Design review of a nanobody against Propionibacterium phosphoprotein 3 (GPP34)

The target was phosphoprotein 3 (GPP34) from Propionibacterium, possibly a single domain of it: MEHTVDLAGEYLLLVLDDHKGGFRQDLTTIDYTVAAAELVDLVGMGALEFTGTGENRTFVPGEKAPQDPLLAELAELAAGRSYDEAITALSGGVSVGDDKPRSLRSLELERLVNAGILRAQHGKLLGLIPRTRYPQADPTVELELRARLSGALVGTTDLDDRSRALIALLYAAHALGKAFPDLDQKRIWRRGKEIANESWEDDGLALALAQYATYMATLSAASLGR

The starting nanobody, numbered sequentially like the target, was: QVQLVESGGALVQPGGSLRLSCAASGFTVSSYSMRWYRQAPGKEREWVAGIVYIDDITSYEDSVEGRFTISRDDARNTVYLQMNSLKPEDTAVYYCTKLSRRGIWSVYEIYWGQGTQVTVSS

Co-folded model of the target and the binder:
Amino acid sequence: MEHTVDLAGEYLLLVLDDHKGGFRQDLTTIDYTVAAAELVDLVGMGALEFTGTGENRTFVPGEKAPQDPLLAELAELAAGRSYDEAITALSGGVSVGDDKPRSLRSLELERLVNAGILRAQHGKLLGLIPRTRYPQADPTVELELRARLSGALVGTTDLDDRSRALIALLYAAHALGKAFPDLDQKRIWRRGKEIANESWEDDGLALALAQYATYMATLSAASLGR
Amino acid sequence: QVQLVESGGALVQPGGSLRLSCAASGFTVSSYSMRWYRQAPGKEREWVAGIVYIDDITSYEDSVEGRFTISRDDARNTVYLQMNSLKPEDTAVYYCTKLSRRGIWSVYEIYWGQGTQVTVSS
């Protein structure tokens, strides 16, 4: 049995409720953050690059084509678009092959079920509305993630760029407290901010993460204006 | 080359004890999270126990918690599963697995051993 857990999958494991298999964050934020995680993965693996500057900055194909059909579709969807356009497109549902569009969140949860990390529990809310829950089948990946990230959030443990990117995504999505409810909330917020804002050797990763932070800040400002 | 060789499986009476061993080569067991899975006849593989390499955090499937213990011997590069108070429903092939991340920008992959048979019957 072979398993693959990408950055979006890691994010989902951290925002799932281990005991009940529900989510600790609103689905709209989850869908945006999953889309952002996919773009970070595509940039990090060299499948997407930025070109241009300022308002003219767009994604273009990188030198490394993804072998995964989903990632290949996402790269095509993002190419030629600004960051805001790409994240909006990816969060709106994606088709693989001839299938009807599905949310990236649902596709990533299915990957985790197929990997034996989650179970799918199909049921109904109030006896009528179909609802799927995702309790854990094998918690080892999540436990390792939590140990690795908490060591950096409350200590001085260094992280690789991928793990730093995950903390940056959690910070921008206001998910650090949800992922680490037993840690000092003020401390992890400040440390998460430091980790997210430290310099990056990879300019593409730095830009993708900065763009997501701006995107989320813009959404928050629009909500307040209502 | 990564190799995982399980041993210690046997026929045992209910209430008995066994210790399974997973000898590893091609990597250092203390640097990776390790797990035990089992597969009973006619069933899918299921997770049994895990140990996280960073803080040696252990976790167990509900039906074995309190009876099974996962541990690691770094000097022997070996992972163990101590199984006490064995029951007929523990009858299965037991597999040791390695959870691995390849490279800096990588995803988790799982490596499997060949398995060792545990049979609990009166």
């Amino acid at each position: 049995m072979e398993h693959t857990v990408d950055l979006a999958g890691e994010y989902l494991l951290l925002v799932l409720d281990d005991h009940k298999g529900g989510f600790r964050q609103d689905l709209t934020t989850i869908d945006y953050t999953v889309a952002a995680a996919e773009l970070v993965d595509l940039v990090g693996m060299g499948a997407l690059e930025f070109t241009g500057t300022g308002e003219n900055r767009t994604f273009v194909p990188g030198e490394k084509a993804p072998q995964d059909p989903l990632l290949a579709e996402l790269a095509e969807l993002a190419a030629g678009r600004s960051y805001d356009e790409a994240i909006t497109a990816l969060s709106g549902g994606v088709s693989v092959g001839d299938d009807k569009p599905r949310s990236l969140r649902s596709l990533e949860l299915e990957r985790l079920v197929n990997a034996g990390i989650l179970r799918a529990q199909h049921g109904k809310l109030l006896g009528l509305i179909p609802r799927t829950r995702y309790p854990q089948a094998d918690p080892t990946v999540e436990l390792e993630l939590r140990a690795r990230l908490s060591g950096a959030l409350v200590g001085t443990t260094d992280l690789d760029d991928r793990s730093r990117a995950l903390i940056a995504l959690l910070y921008a999505a206001h998910a650090l407290g949800k992922a680490f409810p037993d840690l000092d909330q003020k401390r992890i917020w400040r440390r998460g901010k430091e980790i997210a804002n430290e310099s990056w050797e990879d300019d593409g990763l730095a830009l993708a993460l900065a763009q997501y932070a701006t995107y989320m800040a813009t959404l928050s400002a629009a909500s307040l204006g209502r | 080359q990564v190799q995982l060789v399980e041993s210690g499986g046997a026929l045992v009476q209910p209430g008995g004890s066994l210790r399974l061993s997973c000898a590893a080569s091609g990597f250092t067991v203390s640097s990776y999270s390790m797990r035990w899975y089992r597969q009973a006849p006619g069933k899918e593989r299921e997770w049994v126990a895990g140990i996280v390499y960073i803080d040696d955090i252990t976790s167990y499937e509900d039906s074995v918690e309190g009876r099974f213990t996962i541990s690691r011997d770094d000097a022997r590069n070996t992972v163990y599963l101590q199984m006490n108070s064995l029951k007929p429903e523990d009858t299965a092939v037991y597999y040791c697995t390695k959870l691995s991340r390849r490279g800096i920008w990588s995803v988790y992959e799982i490596y499997w051993g060949q398995g060792t048979q545990v049979t609990v019957s009166s």

Nothing was measured in a laboratory, and every structure and outcome here was a computed prediction.

The first candidate carried V52H in CDR2, where the binder's Val52 rested against target Leu143 and Glu144. The mutation was expected to weaken binding greatly, so the starting design remained the baseline. No reliable pose emerged, but the larger, more polar histidine may have fitted poorly beside the leucine.

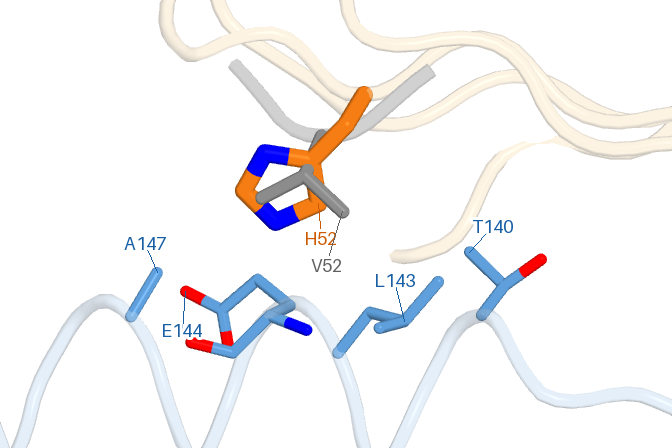
V52H is shown with target Thr140, Leu143, Glu144 and Ala147, with the old side chain gray, the new one orange and the target's residues blue. Dashes in these pictures mark polar contacts in a single prediction; the text follows the consensus of the predictions, so the two can differ.

V107P changed a CDR3 valine that lay along target Thr4, Val5 and Asp6. The binder's predicted hold tightened greatly, and this candidate became the baseline. Of those contacts, proline kept only Asp6. Binder Arg101 moved its salt bridge from target Asp160 to Glu10 and settled against target Arg162, while binder Ser106 lost its backbone hydrogen bond to that arginine. Proline restricts the backbone and may have steadied a favorable loop shape.

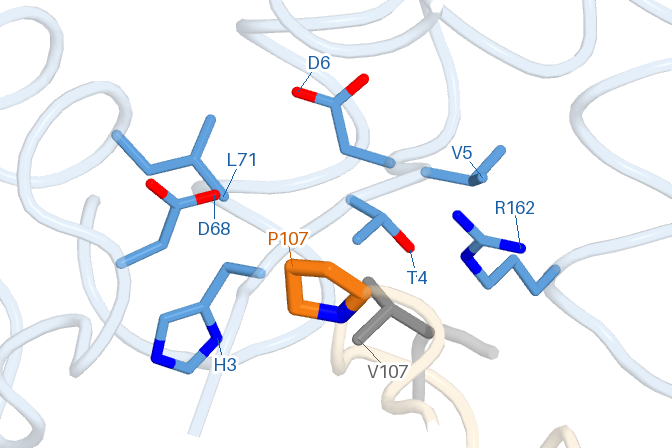
V107P is shown with target His3 to Asp6, Asp68, Leu71 and Arg162.

V52W and S106Y were tried together, replacing the valine beside target Leu143 and Glu144 and a CDR3 serine that now only grazed target Arg162. The pair was predicted to make the binder far less potent at binding than the baseline and was dropped. The complex could not be modelled with confidence. Either aromatic ring could have crowded a site suited to a small residue.

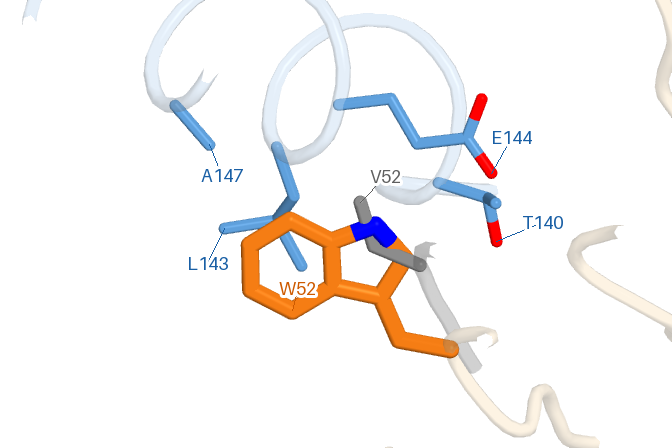
V52W is shown with target Thr140, Leu143, Glu144 and Ala147.

E109Y replaced a CDR3 glutamate that brushed target Glu2 and His3. It was expected to leave binding about as it was and was not adopted. Tyrosine made the same marginal contacts, which probably explained the lack of effect. Elsewhere, binder Arg101 regained its salt bridge to target Asp160 and stopped leaning on Arg162.

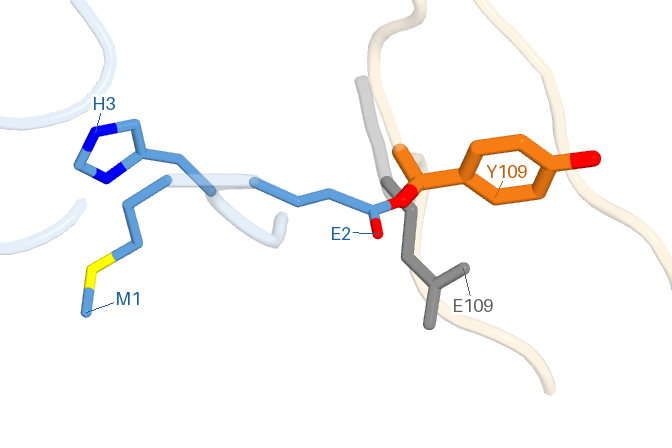
E109Y is shown with target Met1, Glu2 and His3.

R102D reversed the charge of a CDR3 arginine that was hydrogen-bonded to target Gln67. The modelled hold tightened, and the mutation joined V107P in the baseline. Aspartate made no lasting contact with the target, so the contacts did not explain the gain. One possibility was a better balance of charge in a loop that also carried Arg101.

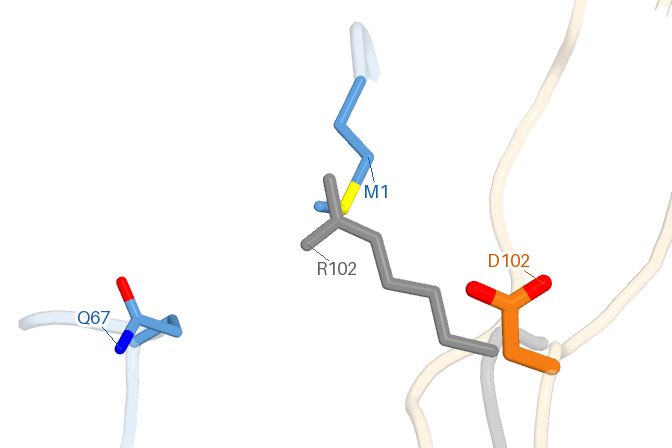
R102D is shown with target Met1 and Gln67.

The next candidate combined W105Q and Y108A in CDR3. Trp105 sat among target Val40, Asp41, Gly44, Met45, Asp161, Arg162 and Leu205. Tyr108 touched target Val5, Glu10, Val141 and Glu144, hydrogen-bonding to Glu144 and pairing backbones with Val5. The mutations were predicted to leave a far weaker binder and were discarded. No dependable pose was found. Removing both rings probably sacrificed much buried surface, though their shares could not be separated.

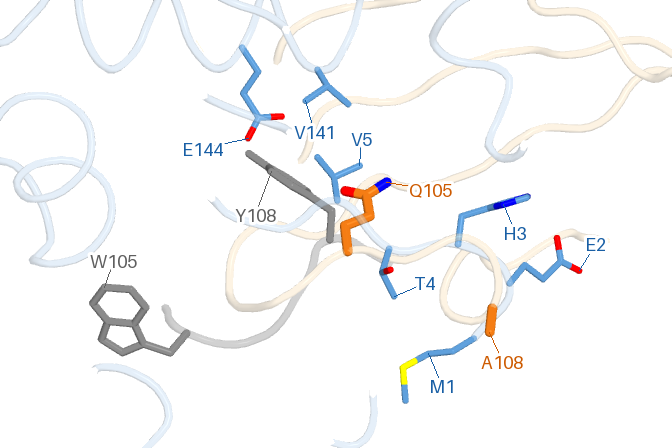
The W105Q and Y108A variant is laid onto the earlier design's pose, with target Met1 to Val5, Val141 and Glu144.

W105F was paired with E109Y, changing the same tryptophan and a glutamate that by now rested on target Met1. The pair was expected to improve binding, and both mutations entered the baseline. Phe105 kept the tryptophan's neighbors, and Tyr109 stayed on Met1. Hydrogen bonds returned between binder Trp47 and target Thr140 and between binder Ser106 and target Arg162, while binder Tyr108 lost its bond to target Glu144. Binder Arg101 exchanged target Glu10 for Asp160 and moved away from the like charge of target Arg148. The smaller ring may have let the loop seat better. The earlier neutral result for E109Y hinted at this, but W105F was never tested alone.

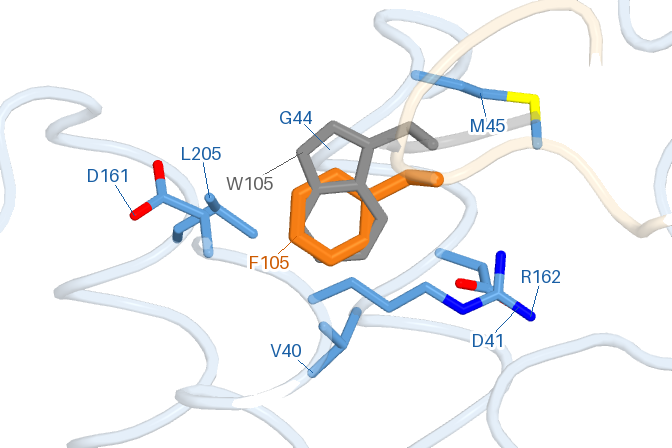
W105F is shown with target Val40, Asp41, Gly44, Met45, Asp161, Arg162 and Leu205.

S33K and F105L replaced a CDR1 serine hydrogen-bonded to target Glu144 and the phenylalanine in the pocket around target Val40, Met45 and Leu205. The predicted hold loosened sharply, and neither was kept. The binder could not be placed reliably. Lysine may have been too long for the serine's site, leucine may have underfilled the pocket, or both.

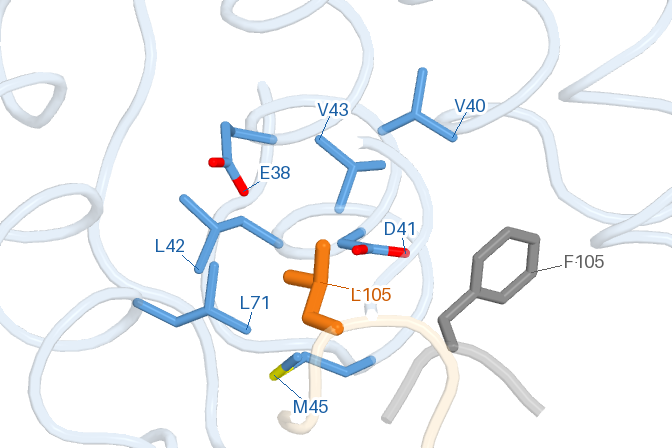
F105L is laid onto the earlier design's pose, with target Glu38, Val40 to Val43, Met45 and Leu71.

I54L came with Y108E. Ile54 in CDR2 lay against target Ala147 and Arg148, while Tyr108 now paired its backbone with target Thr4 and Val5 and pressed against Val5 and Arg162. The candidate was computed to bind far less strongly than the baseline and was set aside. Leu54 kept the same partners, but Glu108 only skimmed Thr4 and the pose shifted. Binder Arg101 and Ile104 both lost target Asp160, and binder Leu99 met target Glu144. The contacts suggested that losing the tyrosine unseated CDR3, although a cost from I54L could not be excluded.

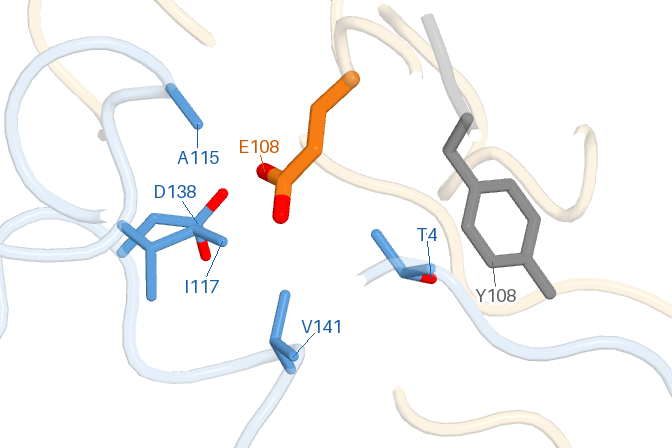
Y108E is shown with the old binder laid onto the new pose, beside target Thr4, Ala115, Ile117, Asp138 and Val141.

S59M and Y109E altered a CDR2 serine at the fringe of target Pro139, Thr140 and Leu143, and the tyrosine on target Met1. Together they were expected to weaken binding, and the baseline stood. Met59 made fuller contact with Pro139 and Leu143, and Glu109 still reached Met1. However, binder Ile104 lost target Asp160 and binder Pro107 lost target His3. Looser CDR3 packing may have outweighed the added contact, with neither mutation clearly responsible.

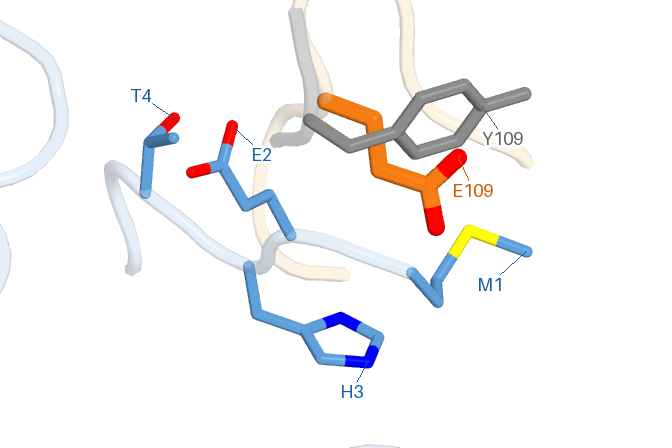
Y109E is shown with target Met1 to Thr4.

S106R changed the serine that shared a backbone hydrogen bond with target Arg162. The modelled hold loosened greatly, and the mutation was rejected. The bond survived and binder Tyr109 gained contact with target His3, so the contacts offered no explanation. Bulk or positive charge near Arg162 may have been unfavorable, and bulk would also fit the candidate containing S106Y.

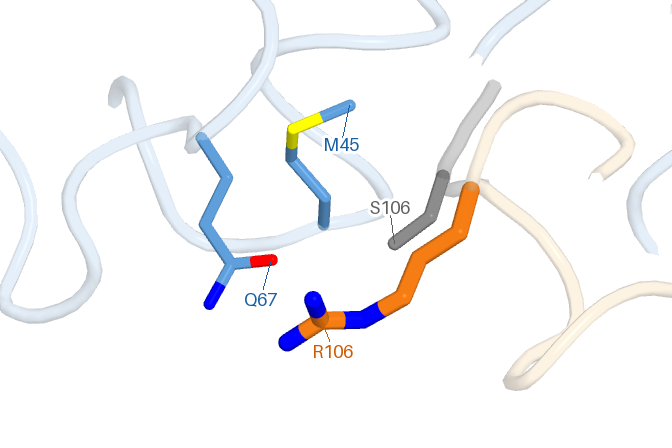
S106R is shown with target Met45 and Gln67.

S33G and S106R together replaced the serines bonded to target Glu144 and Arg162, respectively. They were predicted to render the binder far less potent at binding and were not carried forward. No trustworthy pose remained. Because S106R alone had already been costly, the effect of glycine was uncertain, though it left no hydroxyl to offer Glu144.

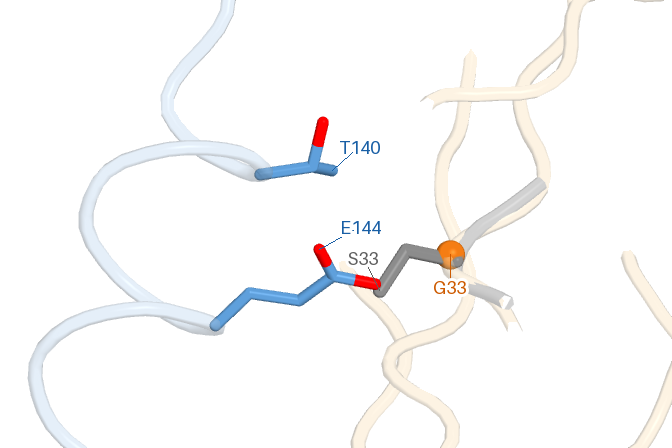
S33G is shown with target Thr140 and Glu144.

S33R changed only the serine bonded to target Glu144. It was expected to weaken binding severely, and the serine was retained. Although arginine could in principle pair with glutamate, no convincing complex formed. As with the lysine candidate, the likeliest reading was that the site lacked room for a long side chain.

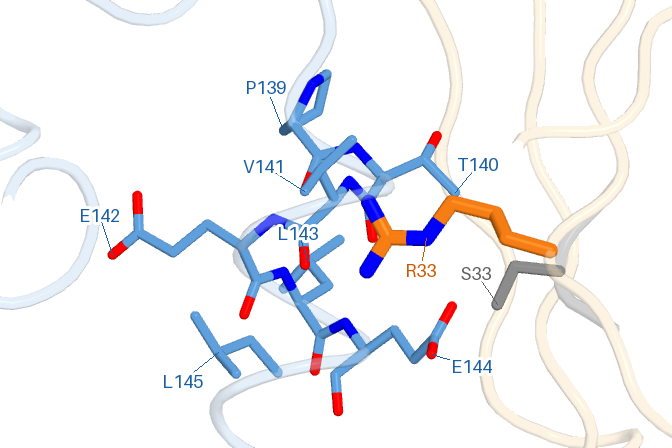
S33R is laid onto the earlier design's pose, with target Pro139 to Leu145.

Y53F removed the hydroxyl from a CDR2 tyrosine lying against target Glu144. The predicted hold was essentially unchanged, and the baseline kept tyrosine. Phenylalanine made the same contact, suggesting that the hydroxyl contributed little.

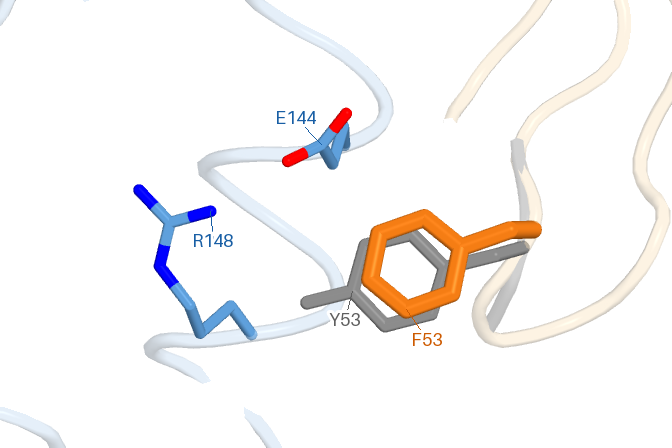
Y53F is shown with target Glu144 and Arg148.

P107N replaced the proline, which in this baseline nestled among target His3, Asp6, Asp68 and Leu71. The result was predicted to be a far weaker binder and was dropped. Asparagine rested only on target Thr4. Binder Tyr108 gained a hydrogen bond to target Glu10, but binder Ile104 and Phe105 lost target Asp160 and Met45, respectively, and binder Arg101 approached the like charge of target Arg148. A flexible, polar residue probably supported the loop less well than proline.

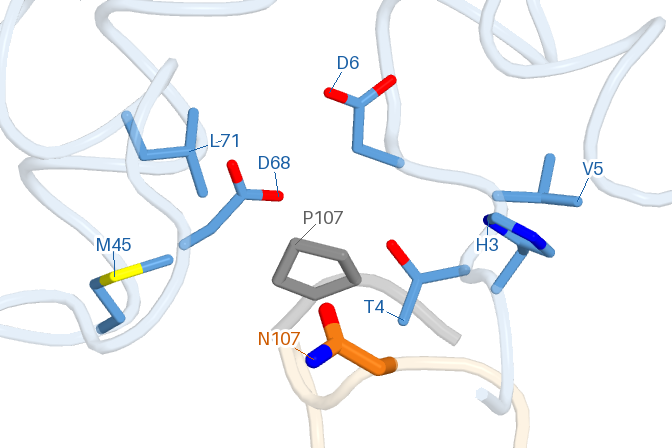
P107N is shown with target His3 to Asp6, Met45, Asp68 and Leu71.

G50L added a side chain to a CDR2 glycine that scarcely reached target Thr140. It was expected to weaken binding greatly and was not kept. Leucine contacted target Thr140 and Leu143, but binder Trp47 lost its hydrogen bonds to target Asp138 and Thr140, and binder Val52 lost Leu143. The added bulk seemed to displace its neighbors from more useful contacts.

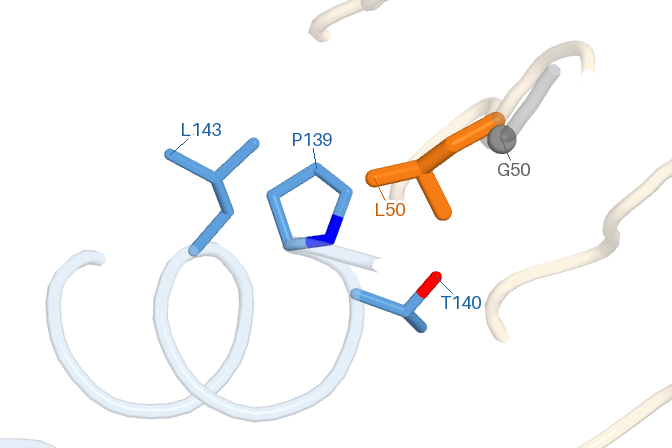
G50L is shown with target Pro139, Thr140 and Leu143.

The best design overall carried R102D, W105F, V107P and E109Y, all in CDR3. Its interface was modelled with confidence, and it was predicted to bind far better than the start.

Its sequence was: QVQLVESGGALVQPGGSLRLSCAASGFTVSSYSMRWYRQAPGKEREWVAGIVYIDDITSYEDSVEGRFTISRDDARNTVYLQMNSLKPEDTAVYYCTKLSRDGIFSPYYIYWGQGTQVTVSS

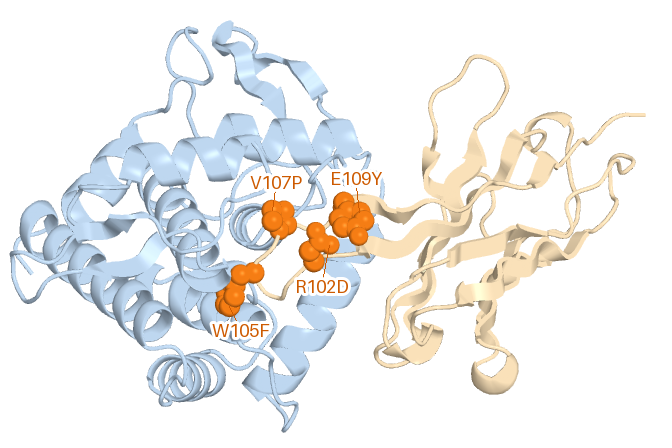
The whole final complex is shown with the target pale blue, the binder pale orange and the side chains that differ from the start as orange spheres.

The predictions favored a binder whose CDR3 carried Phe105 in the pocket around target Val40, Met45 and Leu205, a rigid Pro107 beside target Asp6 and Leu71, and an aromatic Tyr108 along target Thr4 and Val5. Binder Arg101, Ile104 and a small Ser106 engaged the target from Asp160 to Arg162. Aspartate was preferred to arginine at binder position 102, while the case for tyrosine at 109 was unsettled.

Outside CDR3, the favored design held target Asp138 through Arg35, Tyr37 and Trp47, none of which was varied. It met the target from Thr140 to Arg148 with a small, polar Ser33, a compact Val52, a hydrophobic Ile54 and either tyrosine or phenylalanine at 53, with Gly50 apparently leaving them room. The predictions argued against bulky residues at binder positions 33, 50, 52 and 106, even when the charge looked complementary, and against asparagine at 107. On the evidence of paired mutations only, they also argued against giving up the aromatic rings at 105 and 108.